Student: The target is UPF0102 protein DXB15_03245 from Eubacteriales: MNTHELGTTQEQRVADWMQQRGFYIVEKNFRCKFGEIDLIAKKDGYLIFVEVKYRSNEQYGAPREAVDWRKRQRISNAAVFYLKRYGYSMEHPCRFDVAEVSQDSIYLMENAFDYCGSFR

The starting minibinder is: QKSEGETMLELLKETAQRKAKSPKEAQQFMDEVTEIFEAGDDDITEEQKEVLKKFKEFIEKLKKKLAQ

Predicted complex (target, then binder):
Amino acid sequence: MNTHELGTTQEQRVADWMQQRGFYIVEKNFRCKFGEIDLIAKKDGYLIFVEVKYRSNEQYGAPREAVDWRKRQRISNAAVFYLKRYGYSMEHPCRFDVAEVSQDSIYLMENAFDYCGSFR
Amino acid sequence: QKSEGETMLELLKETAQRKAKSPKEAQQFMDEVTEIFEAGDDDITEEQKEVLKKFKEFIEKLKKKLAQ
């Protein structure tokens, strides 16, 4: 399985995992000039912007790495563009989650970071 | 149905009007947007060039309004 196919498979695993837990998956691989978002989901009135990170089993026990600030800014900017394009209020409840994916499990880090974009 | 470029321009204009309280702040936001457009590895499209041009024109008008 090449790197592209592996990345798509991991995103689909997260999407399926989230659906089983009551999330509604709205979009995959949203791209615009301002950035990219791996998954967009809805639950409990929130729009949830999800970054998917792969963590190998060899990294078990190591400290979790945060999404770097540049990536967070791109996700934040893309999220605001998404709100505008699909007619959401700029005050619509949103959060930014990180899904860590390993061979055996998925860990969803809810509210992993705050909005840090240019279009607040 | 609005194009991506139209949506983009509207977002930028609305953001500038909300955030900028002085000509200096309006210019700072213009510089930030320019940096975002220039940061990618790919050449910007003609639609994106037009967005940036129109946004720059908007910022110059906004700066004059804020200076009054």

Tutor: All structures and outcomes here are computed predictions, with nothing measured in a lab.

Student: Would you expect the binder substitutions E14Y and Q48W to destabilise the complex?

Tutor: Yes, it is predicted to be less stable. On the binder's first helix, Y14 trades a salt bridge with target K84 for packing against target M90. On the third, W48 lies against target K33, as glutamine does. The lost charge pair may outweigh the new packing.

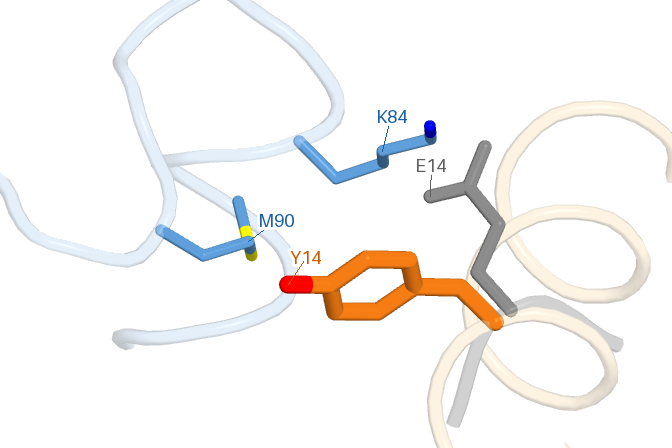
E14Y is shown near target K84 and M90, with the old side chain gray, the new one orange and target residues blue. In every panel, a dashed line is a polar contact in that particular model; some don't hold up in repeat predictions, and the text doesn't count them.

Student: Would you keep or drop a design with M8F and E10L?

Tutor: Drop it; predicted binding suffers greatly. Binder M8 rests against target F34, while E10 forms a salt bridge with target K84. The variant has no reliable placement, so crowding by the rigid ring and loss of the charge are only possible causes.

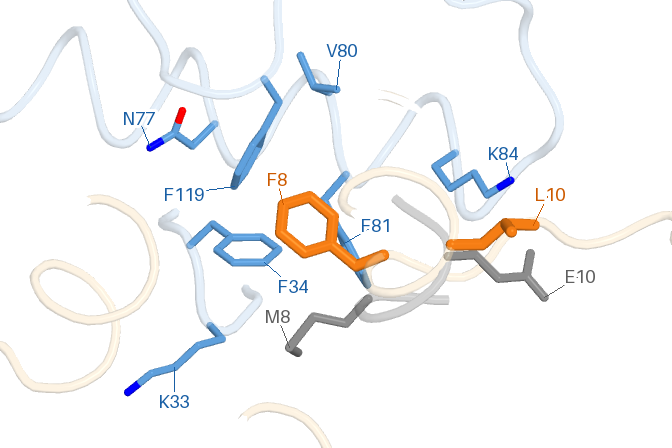
M8F and E10L are overlaid on the earlier pose near target F34, F81 and K84.

Student: Do E14F and F37R gain or lose affinity?

Tutor: They lose a great deal of predicted affinity, and the binding position becomes uncertain. One removes an acid paired with target K84. The other replaces a second-helix ring lying against target K33 and F34 with a positive charge, which that lysine may repel.

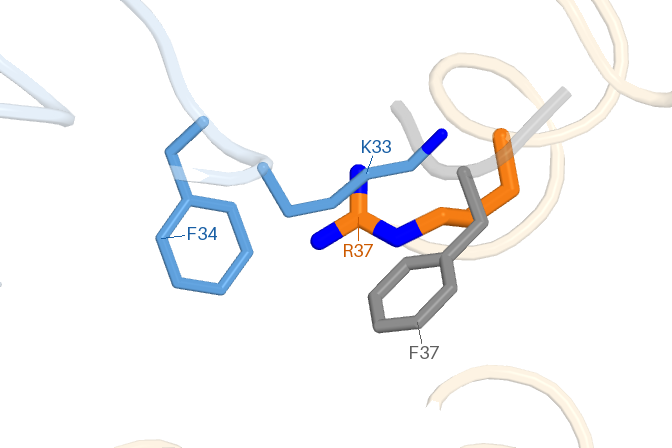
F37R is overlaid on the earlier pose beside target K33 and F34.

Student: True or false: E4R, L12Y and R18P would outperform the working design.

Tutor: False, they are predicted to fall far short, with no dependable pose. Originally, binder E4 touches target F81, L12 touches target F119, and R18 hydrogen-bonds to that residue's backbone. Proline cannot donate this bond and may distort the first helix, though its effect isn't isolated.

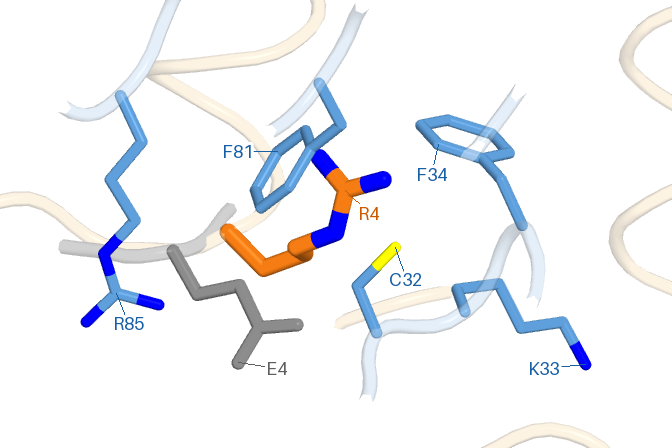
E4R is overlaid on the earlier pose near target K33, F81 and R85.

Student: Would E4K, M8R and E14D destabilise the complex?

Tutor: Yes, severely, according to the prediction, and the new contacts are unresolved. The old binder residues meet target F81, F34 and K84 respectively. Two added positive charges plausibly suit this aromatic patch poorly, since it is bordered by basic side chains.

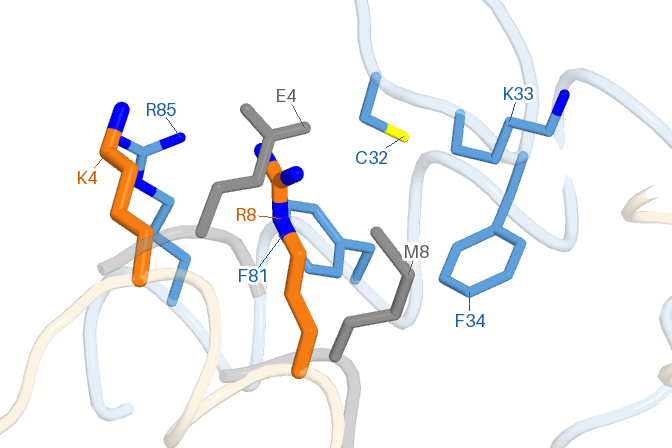
M8R and E4K are overlaid on the earlier pose near target K33, F34, F81 and R85.

Student: Would you keep or drop E14D, E32H and I44W?

Tutor: Drop them; modelled binding suffers. The binder sits differently, and the shorter D14 loses the salt bridge to target K84. Binder E32 hydrogen-bonds to target S118, whereas H32 bonds to its backbone and to target N77. Loop position 44 goes from grazing target K33 to lying against K84, so the tryptophan may encourage the shift.

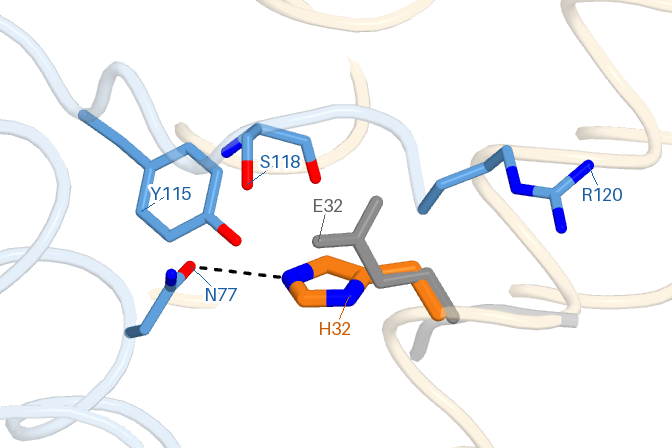
E32H is shown near target N77 and S118, with the old binder overlaid on the new pose.

Student: Explain whether P23A, A39N and K54E gain or lose affinity.

Tutor: They gain predicted affinity, and this becomes the working design. These positions, on the second and third helices, make no lasting target contact before or after. Binder M8 picks up packing against target F81, but the contacts don't explain how the substitutions help.

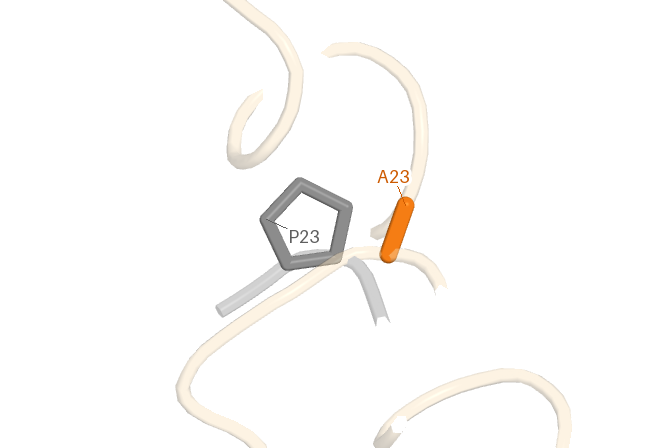
P23A is shown with no target residue close enough to draw.

Student: True or false: adding M8I, T15M and F37W would beat the working design.

Tutor: False, predicted binding is far weaker, with no trustworthy placement. In the working design, M8 meets target K33, F34 and F81, T15 meets target F119, and F37 meets target K33 and F34. The replacements are hydrophobic, so their branching or bulk may be the trouble.

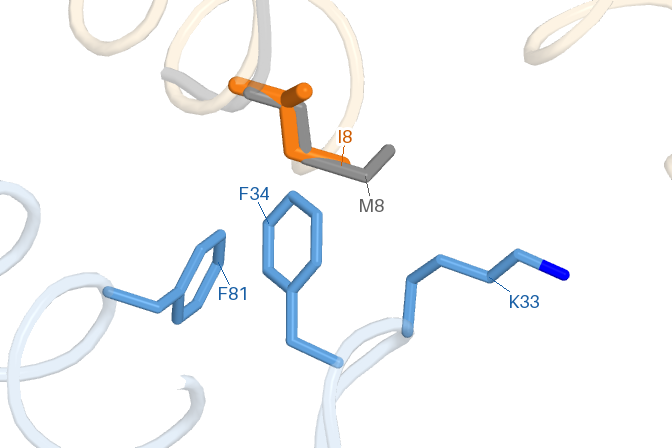
M8I is shown with target K33, F34 and F81.

Student: Would you expect S3T and T7W to destabilise the complex?

Tutor: No, it is predicted to be more stable, and both join the working design. Binder loop position 3 loses a backbone hydrogen bond to target R85. On the first helix, W7 touches target F81, K84 and R85, as threonine does, perhaps covering them more fully. Binder L11 also gains contact with target K84, and I36 with target F119. Neither substitution can take sole credit.

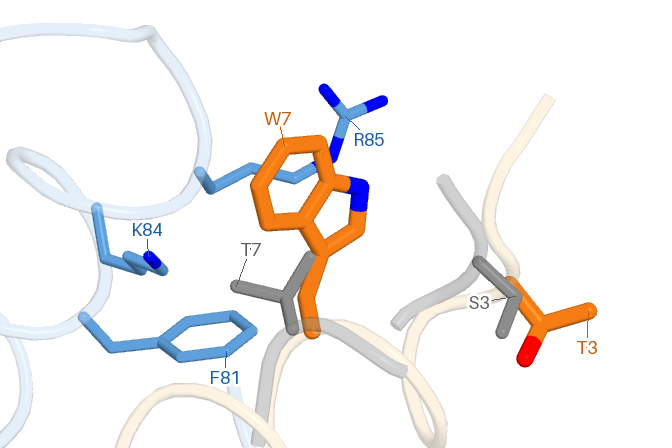
T7W and S3T are shown with target F81, K84 and R85.

Student: Would you keep or drop L12M and V33T?

Tutor: Either way; predicted binding hardly shifts, so the working design stays. Binder position 12 switches from target F119 to F34, while position 33, previously without a steady contact, just brushes target F119. One hydrophobic contact seems to replace another.

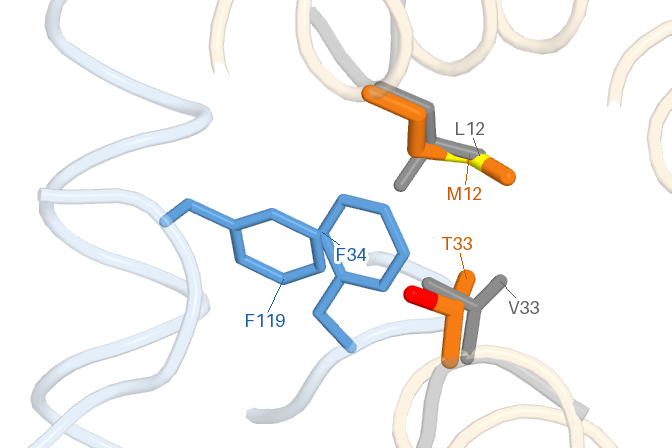
L12M and V33T are shown with target F34 and F119.

Student: Do W7Y and E14D gain or lose affinity?

Tutor: Neither; predicted affinity is about the same, and the working design stands. Binder Y7 keeps tryptophan's partners, and D14 reaches target K84 this time, although binder L11 loses touch with it. A smaller ring and a shorter acid appear adequate here.

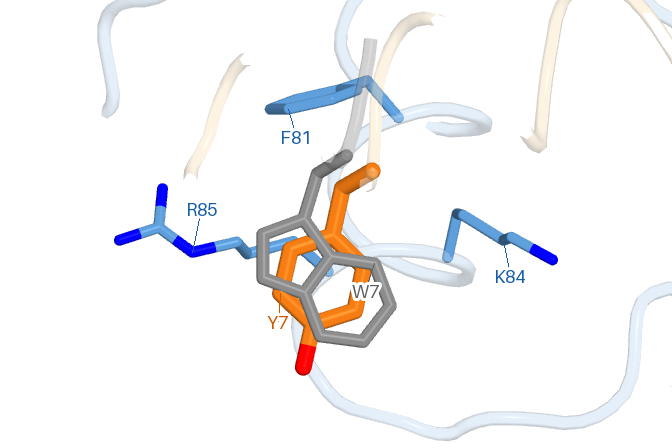
W7Y is shown with target F81, K84 and R85.

Student: True or false: L11R, K19L and I36M would outperform the working design.

Tutor: False, they are expected to bind far worse, and no clear pose emerges. Binder L11 nestles among target V80, F81, K84 and F119, probably a poor place for a positive charge. K19L also removes a hydrogen bond to the backbone of target S118, and I36M reshapes a side chain touching target F34 and F119.

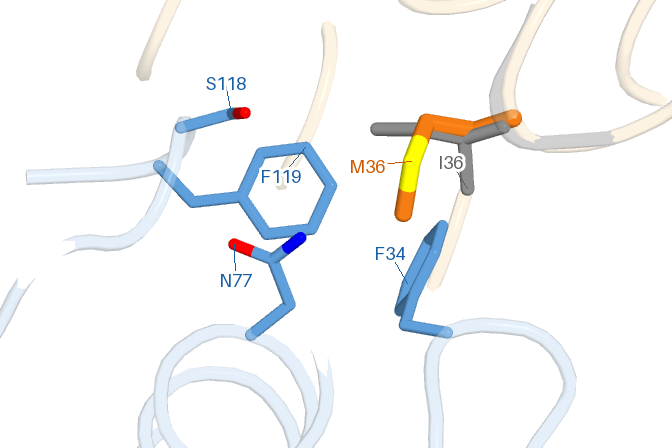
I36M is overlaid on the earlier pose near target F34 and F119.

Student: Would T15E and F29G destabilise the complex?

Tutor: Yes, predicted stability drops sharply. Binder E15 still touches target F119 but lacks threonine's hydrogen bond to its backbone. G29 gives up the packing against that same ring, and binder E32 loses its bond to target S118. Glycine may also loosen the second helix.

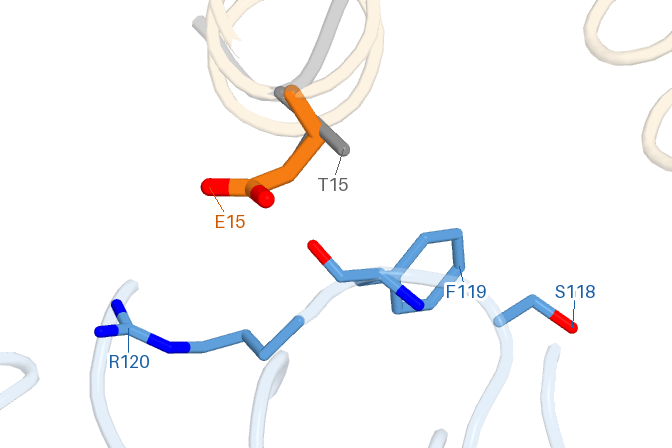
T15E is shown with target S118, F119 and R120.

Student: Would you keep or drop I36A and G40L?

Tutor: Drop them; computed binding is far poorer. Binder A36 retains target F119 but no longer reaches F34. The new loop leucine touches target F34 instead, apparently without compensating. Binder M8 also loses target F81, while R18 and E32 lose their hydrogen bonds to the target.

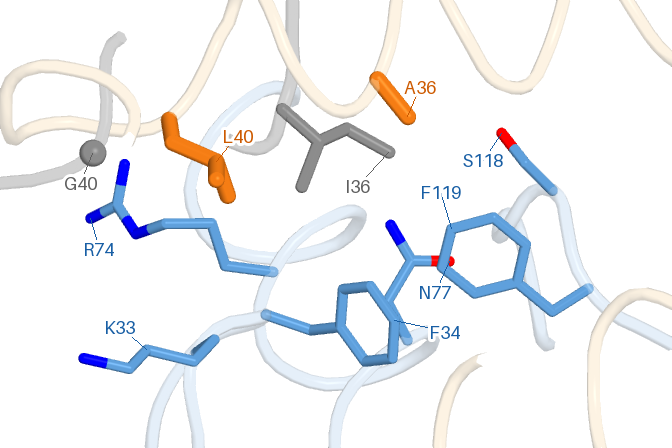
I36A and G40L are shown with target K33, F34 and F119.

Student: Explain whether W7D, F37V and Q48M gain or lose affinity.

Tutor: Neither; modelled affinity is roughly conserved, and the working design is unchanged. Binder D7 gives up target K84 but forms a salt bridge with R85. V37 loses target F34 and a backbone hydrogen bond to target K33, though it and M48 still touch that lysine. The salt bridge, with new backbone bonds from binder K2 and T3 to target R85, may offset the losses.

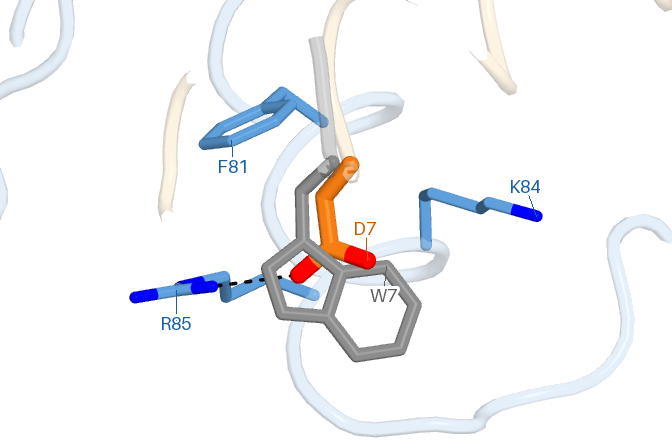
W7D is shown with target F81, K84 and R85.

Student: True or false: E10H, K19I and D42E would beat the working design.

Tutor: False, they are predicted to do far worse, with no credible placement. Binder E10's salt bridge to target K84 and K19's hydrogen bond to target S118 are removed, which may explain the decline. Loop residue D42 bonds to target K33 through its own backbone, so lengthening it is harder to interpret.

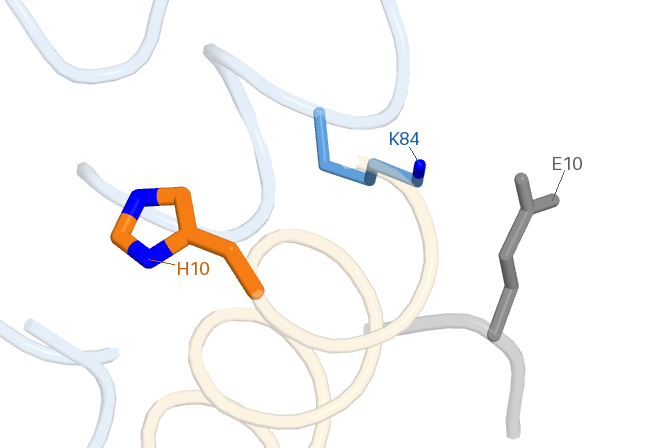
E10H is overlaid on the earlier pose beside target K84.

Student: Which design is best overall?

Tutor: The one carrying S3T, T7W, P23A, A39N and K54E, which has a confidently modelled interface and is predicted to bind far better than the start: QKTEGEWMLELLKETAQRKAKSAKEAQQFMDEVTEIFENGDDDITEEQKEVLKEFKEFIEKLKKKLAQ

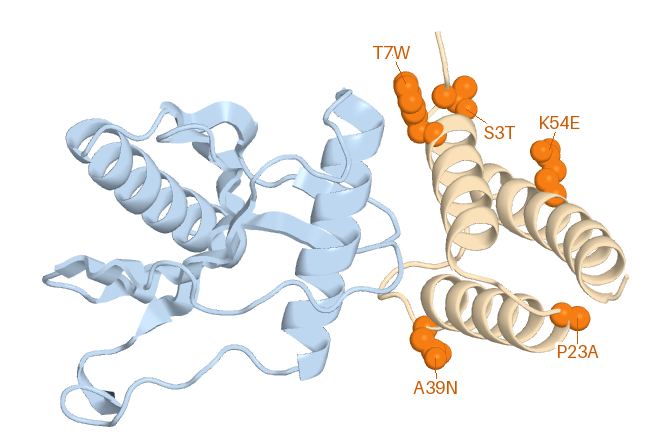
The final complex is shown with the target pale blue, the binder pale orange and side chains that differ from the start as orange spheres.

Student: What does this target want from a binder?

Tutor: The predictions favor hydrophobic side chains at binder positions 8, 11, 29 and 36, covering target F34, F81 and F119. Around these, they favor acids at 10 and 14 for target K84, and hydrogen bonds from binder T15, R18, K19 and E32 to target S118 and F119. Binder position 7 accommodates tryptophan, though designs with tyrosine or aspartate there tie, and positions 12 and 37 allow some hydrophobic alternatives.

Because the substitutions come in groups, individual roles remain inferences. Still, the predictions argue against positive charges at 4, 8, 11 or 37, reshaping M8, trimming F29 or I36, and replacing E10 or K19 with side chains that lack their charge.